Minibinder edits against the THUMP domain of ribosomal RNA methyltransferase K/L

The target is the THUMP domain of ribosomal RNA large subunit methyltransferase K/L from Mannheimia succiniciproducens. The site is a largely helical surface bordered by loops and a stretch of strand, where exposed hydrophobic side chains lie among charged ones. The binder is a minibinder of 64 residues.

Target sequence: TQYRALLWSRLSSRILLPIVKTKIYSDLDLYSAVVRQNWLAYFDERVRFLVDFNGTNREIRHTQFGAMRVKDGIVDYFERNGKARPNVDKDYPDIRIHAYLNRDDLVLSLDL

Starting binder sequence: NYDDYYDSKVSDFSKEDIEQLKEFLRSYKRQGVKFKDAHSLAALGKKIAEEKGDEELKEILKGQ

The two are predicted to dock like this:
Amino acid sequence: TQYRALLWSRLSSRILLPIVKTKIYSDLDLYSAVVRQNWLAYFDERVRFLVDFNGTNREIRHTQFGAMRVKDGIVDYFERNGKARPNVDKDYPDIRIHAYLNRDDLVLSLDL
Amino acid sequence: NYDDYYDSKVSDFSKEDIEQLKEFLRSYKRQGVKFKDAHSLAALGKKIAEEKGDEELKEILKGQ
Repeated sequence: TQYRALLWSRLSSRILLPIVKTKIYSDLDLYSAVVRQNWLAYFDERVRFLVDFNGTNREIRHTQFGAMRVKDGIVDYFERNGKARPNVDKDYPDIRIHAYLNRDDLVLSLDL
Repeated sequence: NYDDYYDSKVSDFSKEDIEQLKEFLRSYKRQGVKFKDAHSLAALGKKIAEEKGDEELKEILKGQ
């Protein structure tokens, strides 16, 4: 599935690999939803990543706050699993994490 | 360490944004959430408190 999605991305348009779709009602829900994902199934701690957070709601009114909380959740996941913390790289990321927040609905995806 | 990988400057945040940040940090304290689990927002708060001399934010961050 990932291999076929990557091929289609090169031939037509970029395809986002879904990680989770869930409801969040607070900043803490956002962090919890992120830290609970099995990020090691997708990449290891040597990868440079960037969070692209889109959308706001009453609880998270600035996309940078959302992005920071998603980043916290990812790096804390690796630390909790005995790994080094992966680095964020704004300019040359290996992987982008796409977060879309619409009201209570959060969608996290990998943007390879 | 302070974490501003998103190249966030204090000037990127309006007065209203700073008030929301205070609300997050107060909520964490009320709920017993350690600032280590919110380290990016806590680090931003420390930067803002230092650069703007925001005494309320300094008080929120005290002991963290």

In the starting complex, the binder's first helix lies against target D27, L28, F65 and the loop from E59 to H62. Its second helix meets target F65, M68, R69, K71 and D72, and its N-terminal loop reaches toward target L50, V51 and V88.

All structures and effects described here are model predictions, and none has been checked by experiment. Each variant is made from the baseline, meaning the best design so far, and is compared with it.

1. Y28R, in the binder's first helix, is predicted to impair binding severely. The tyrosine hydrogen bonds to target D27 and rests against both D27 and L28. Arginine could in principle pair with the aspartate, but the variant cannot be placed reliably on the target, so its contacts are unknown. A plausible reading is that a flexible, charged chain is a poor substitute for the flat ring.

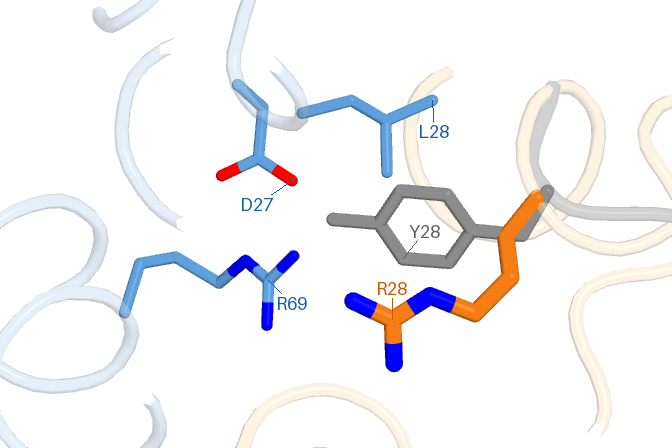
Y28R laid onto the baseline pose, with the old side chain in gray, the new one in orange and target D27, L28 and R69 in blue. The close-ups each come from a single predicted structure, whose polar contacts are dashed; the text counts only contacts that most of the models share.

2. V33L, in the loop between the binder's helices, is predicted to be neutral. Leucine touches target L28 just as valine does, while elsewhere binder H39 loses its hydrogen bond to target R85. This hydrophobic contact seems to accept either side chain without rewarding the extra carbon, and the baseline keeps valine.

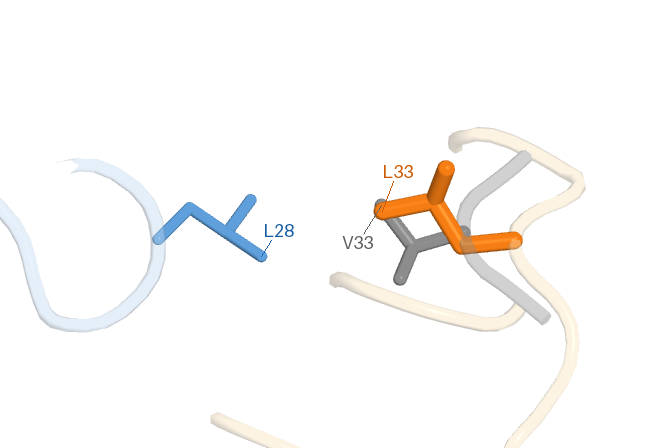
V33L beside target L28.

3. With D17R, in the first helix, computed binding goes down sharply. The aspartate lies against target H62, and the arginine variant has no dependable bound structure. The edit puts a longer side chain of opposite charge next to a target loop that also carries R61, so crowding or repulsion may be responsible.

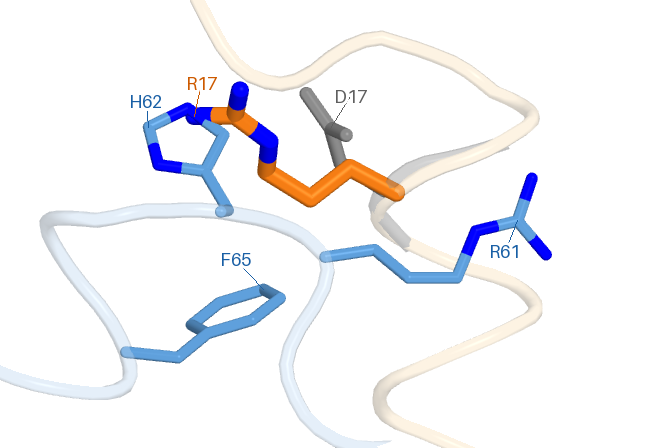
D17R laid onto the baseline pose, with target R61, H62 and F65.

4. F13Y, in the loop before the first helix, leaves computed binding about level. Phenylalanine sits against target H62, Q64 and F65. Tyrosine keeps H62 and F65 but gives up Q64, and binder Y2 gains a contact with target R85. The aromatic ring common to both residues probably does the useful work, and the edit is not carried forward.

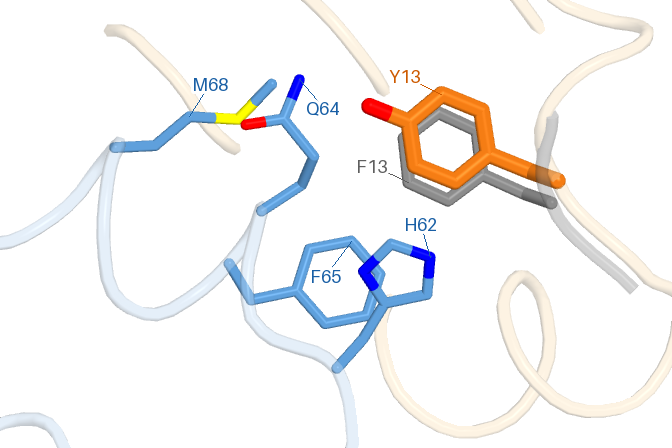
F13Y with target H62, Q64, F65 and M68.

5. Y28Q is expected to reduce affinity greatly. The model finds no convincing arrangement for the complex once the tyrosine that meets target D27 and L28 is replaced. Glutamine, like arginine, can donate a hydrogen bond, so the two results together suggest that a donor alone is insufficient. The ring's shape and packing surface probably matter too.

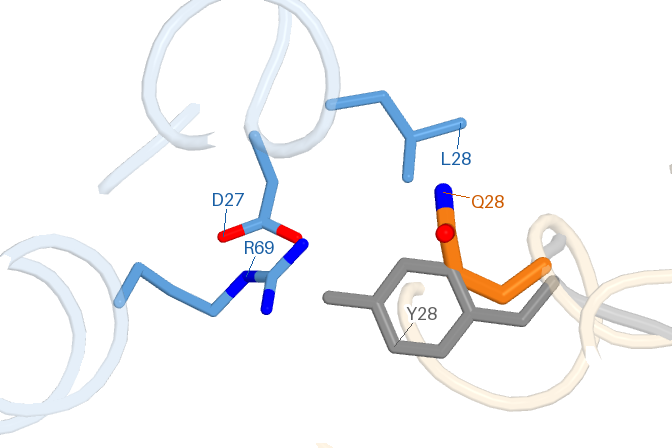
Y28Q laid onto the baseline pose, with target D27, L28 and R69.

6. Y5M, in the binder's N-terminal loop, is predicted to make little difference. The tyrosine only grazes target K90, whereas methionine settles against target A67. Trading a marginal contact for a small hydrophobic one apparently brings no net benefit, so tyrosine stays.

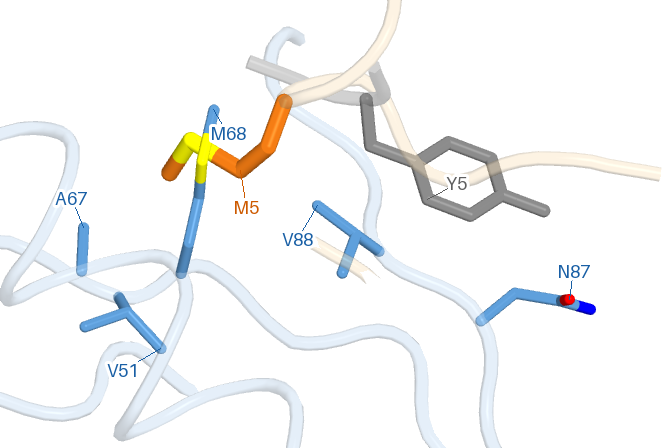
Y5M with target V51, A67, M68, N87 and V88.

7. Q20M, in the first helix, is predicted to destabilize the complex strongly. Glutamine hydrogen bonds to the backbone of target E59 and R61 and lies against R61 and F65. Methionine is similar in size but has no amide, and the variant's position on the target is uncertain. The likely cost is the loss of polar anchoring to the target loop.

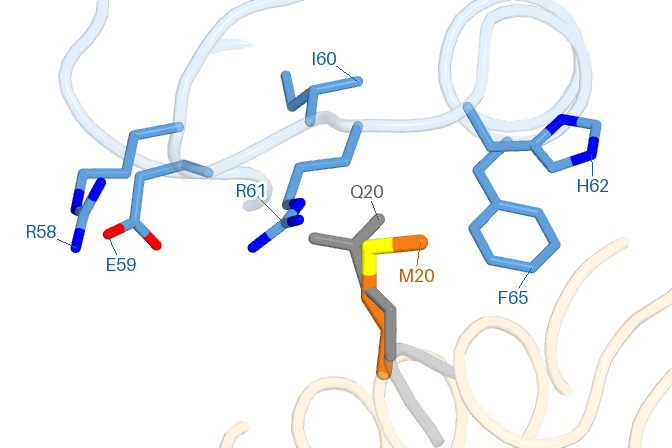
Q20M with the target loop from R58 to H62 and target F65.

8. A38L, just before the second helix, is predicted to be highly deleterious. Alanine makes only glancing contact with target R69 and D72, and the leucine variant yields no trustworthy complex. Such light contacts do not explain so large an effect. There may be no room for a bulky side chain, either against the target or within the binder's own turn.

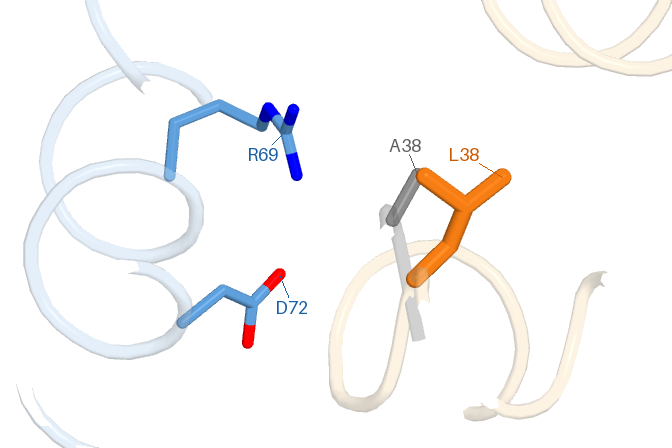
A38L near target R69 and D72.

9. Q20R sends computed binding far down. No reliable pose emerges, so there is no sign that arginine can take over glutamine's bonds to the backbone of target E59 and R61. Arginine is longer and would bring positive charge toward target R58 and R61. Since methionine also fares badly, the position seems to need the particular reach and bonding pattern of the neutral amide.

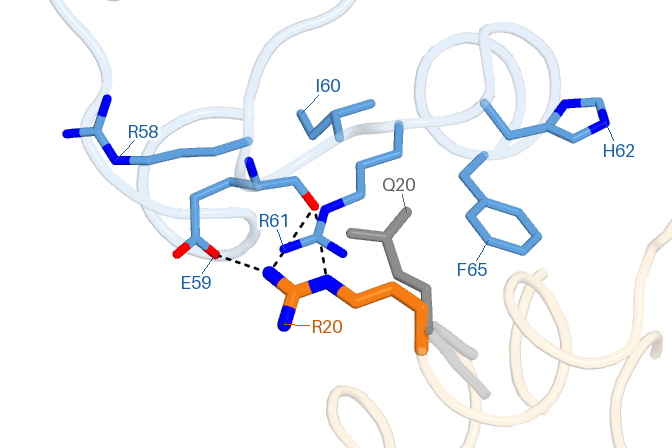
Q20R with target R58, E59, I60, R61, H62 and F65.

10. F24V, in the first helix, is predicted to impair binding. Phenylalanine spans target D27 and F65, while valine reaches only D27. Binder Y28 and V33 also lose touch with target L28, and binder H39 loses its hydrogen bond to target R85. A new bond from binder Y5 to the backbone of target V51 does not make up the difference. The large ring probably both covers F65 and helps seat its neighbors.

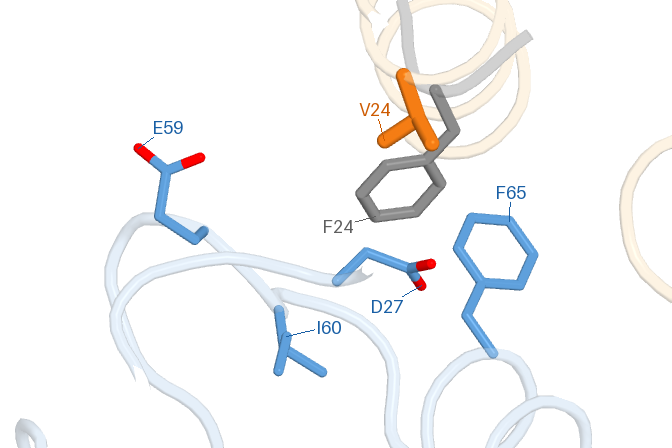
F24V with target D27, E59, I60 and F65.

11. A38S is expected to leave affinity about the same. Where alanine hardly meets the target, serine hydrogen bonds to target D76 and, through its backbone, to target K71. The backbone of binder D12 gains a bond to target H62, and binder D37 is no longer close to the like charge of target D76. However, binder D37 loses its backbone bond to target R69, and binder V33 leaves target L28. The gains and losses may cancel, and the tolerance of serine but not leucine fits a size limit. The starting design remains the baseline.

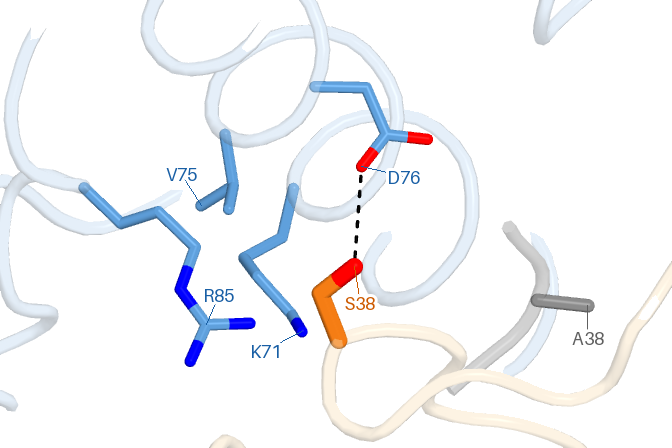
A38S, with the old binder laid onto the new pose, beside target K71, V75, D76 and R85.

12. D37Y, in the loop leading into the second helix, is predicted to improve binding. Both residues hydrogen bond through their backbone to target R69, but the aspartate also holds a negative charge near target D76. Tyrosine adds no clear contact of its own, so relief of that repulsion is the likeliest explanation. This variant becomes the baseline.

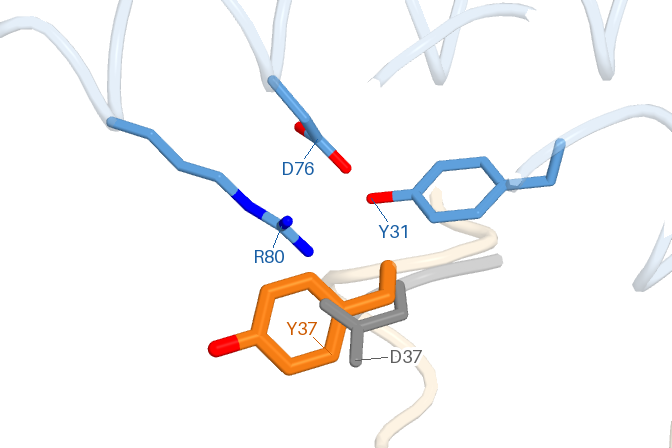
D37Y with target Y31, D76 and R80.

13. With L41I, in the second helix, computed binding goes up. Isoleucine touches the same target residues as leucine, namely F65, M68 and R69, and binder Y28 loses a hydrogen bond to target R69 that it makes in the D37Y baseline. These contacts do not account for the gain, though branching closer to the backbone may fit the hydrophobic patch more closely. The baseline is now D37Y+L41I.

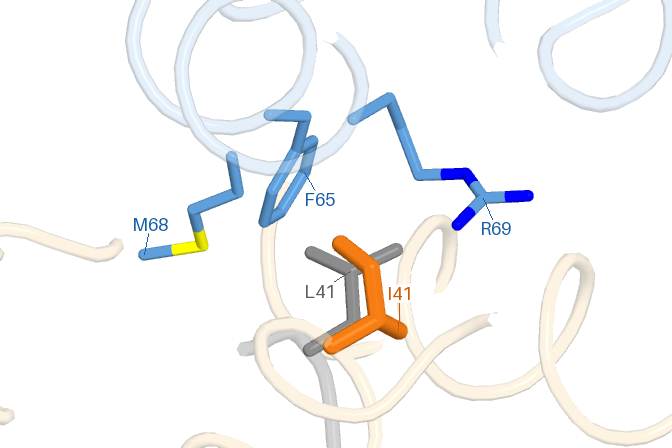
L41I against target F65, M68 and R69.

14. F24Y is predicted to be neutral. Unlike valine, tyrosine preserves the contacts with both target D27 and F65, and it adds a hydrogen bond to the backbone of target E59. Binder Q20 gains a bond to the backbone of target R58, while binder D17 loses contact with target H62. The new bonds may only repay the cost of taking polar groups out of water. The baseline keeps phenylalanine.

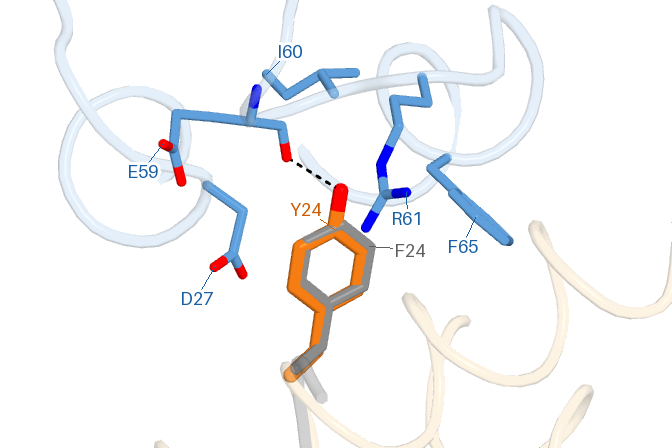
F24Y with target D27, E59, I60, R61 and F65.

15. H39S, at the start of the second helix, is expected to enhance affinity. In the baseline, histidine touches and hydrogen bonds to target D72 and R85. Serine instead engages D72 through both its side chain and its backbone. Binder D3 gains salt bridges with target K71 and R85, while binder Y2 loses its contact with R85. The smaller residue may let the helix end sit snugly on D72 and free R85 to pair with the binder's aspartate. The edit joins the baseline.

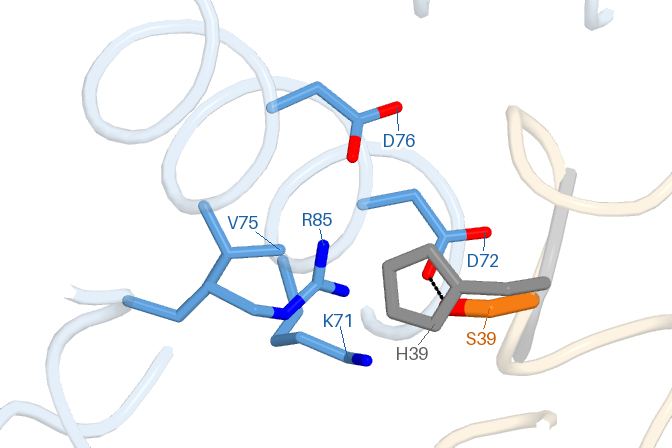
H39S with target K71, D72, V75, D76 and R85.

16. F24Y, now made on D37Y+L41I+H39S, leaves computed binding essentially unchanged. The ring again lies against target D27 and F65, with added hydrogen bonds from binder Y24 to the backbone of target E59 and from binder Q20 to that of target R58. Binder Y5 also gains a contact with target V51. The same result on two backgrounds suggests that the ring matters more than the hydroxyl, and the edit is not kept.

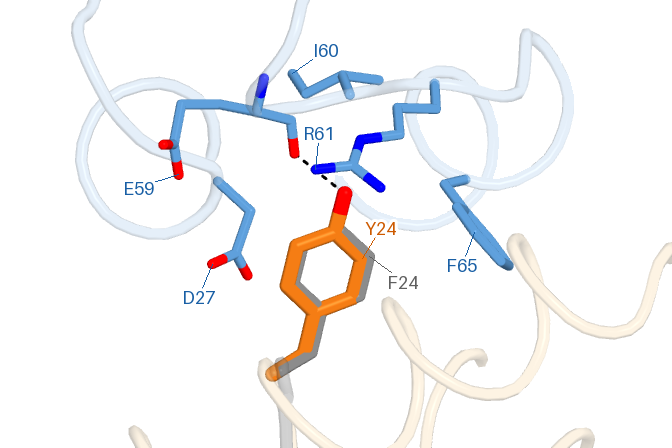
F24Y in the binder carrying S39, with target D27, E59, I60, R61 and F65.

17. Y37H is predicted neither to stabilize nor to destabilize the complex appreciably. Histidine retains the backbone bond to target R69 and adds a hydrogen bond to target D76, while binder Y6 loses contact with target K90. That histidine and tyrosine fare alike supports the idea that the earlier gain at this position comes from removing the negative charge. Tyrosine stays.

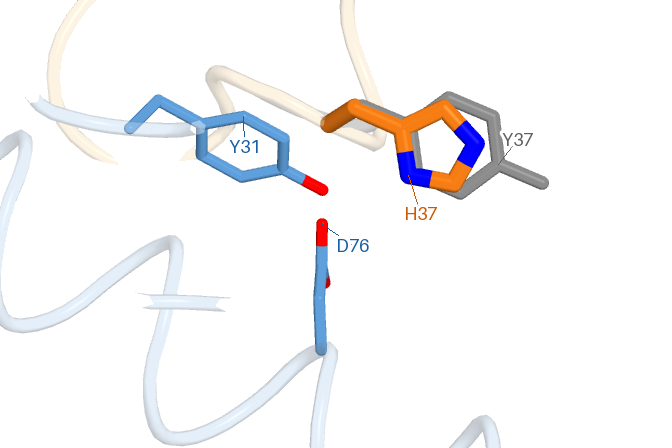
Y37H with target Y31 and D76.

The best design overall is D37Y+L41I+H39S. It is predicted to bind far better than the starting design, and its interface is modelled with confidence.

Final binder sequence: NYDDYYDSKVSDFSKEDIEQLKEFLRSYKRQGVKFKYASSIAALGKKIAEEKGDEELKEILKGQ

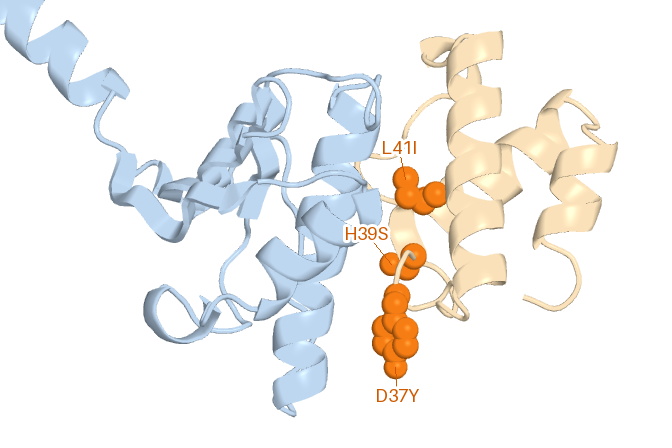
The whole final complex, with the target in pale blue, the binder in pale orange and the side chains changed by D37Y+L41I+H39S as orange spheres.

The predictions favor a binder that covers target F65 and M68 with hydrophobic side chains. Binder F13, L21, F24, I41 and L44 do this in the final design, although L21 and L44 are not tested by any edit. Binder positions 13 and 24 accept either phenylalanine or tyrosine, and position 41 does better with isoleucine than with leucine. Beside this patch, the models favor glutamine at binder position 20, bonded to the backbone of the target loop, and tyrosine at position 28, against target D27 and L28.

Near target D72 and D76, the predictions favor a non-acidic residue such as tyrosine or histidine at binder position 37, a small one at 38 and serine at 39, next to the hydrogen bonds that binder S40 makes with target K71 and D72. Binder positions 5 and 33 tolerate the hydrophobic replacements tried. The predictions argue against arginine at binder positions 17, 20 or 28, losing the amide at 20 or the ring at 24 or 28, bulk at 38, and a negative charge facing target D76. An added hydrogen bond does not by itself mean better computed binding at this site.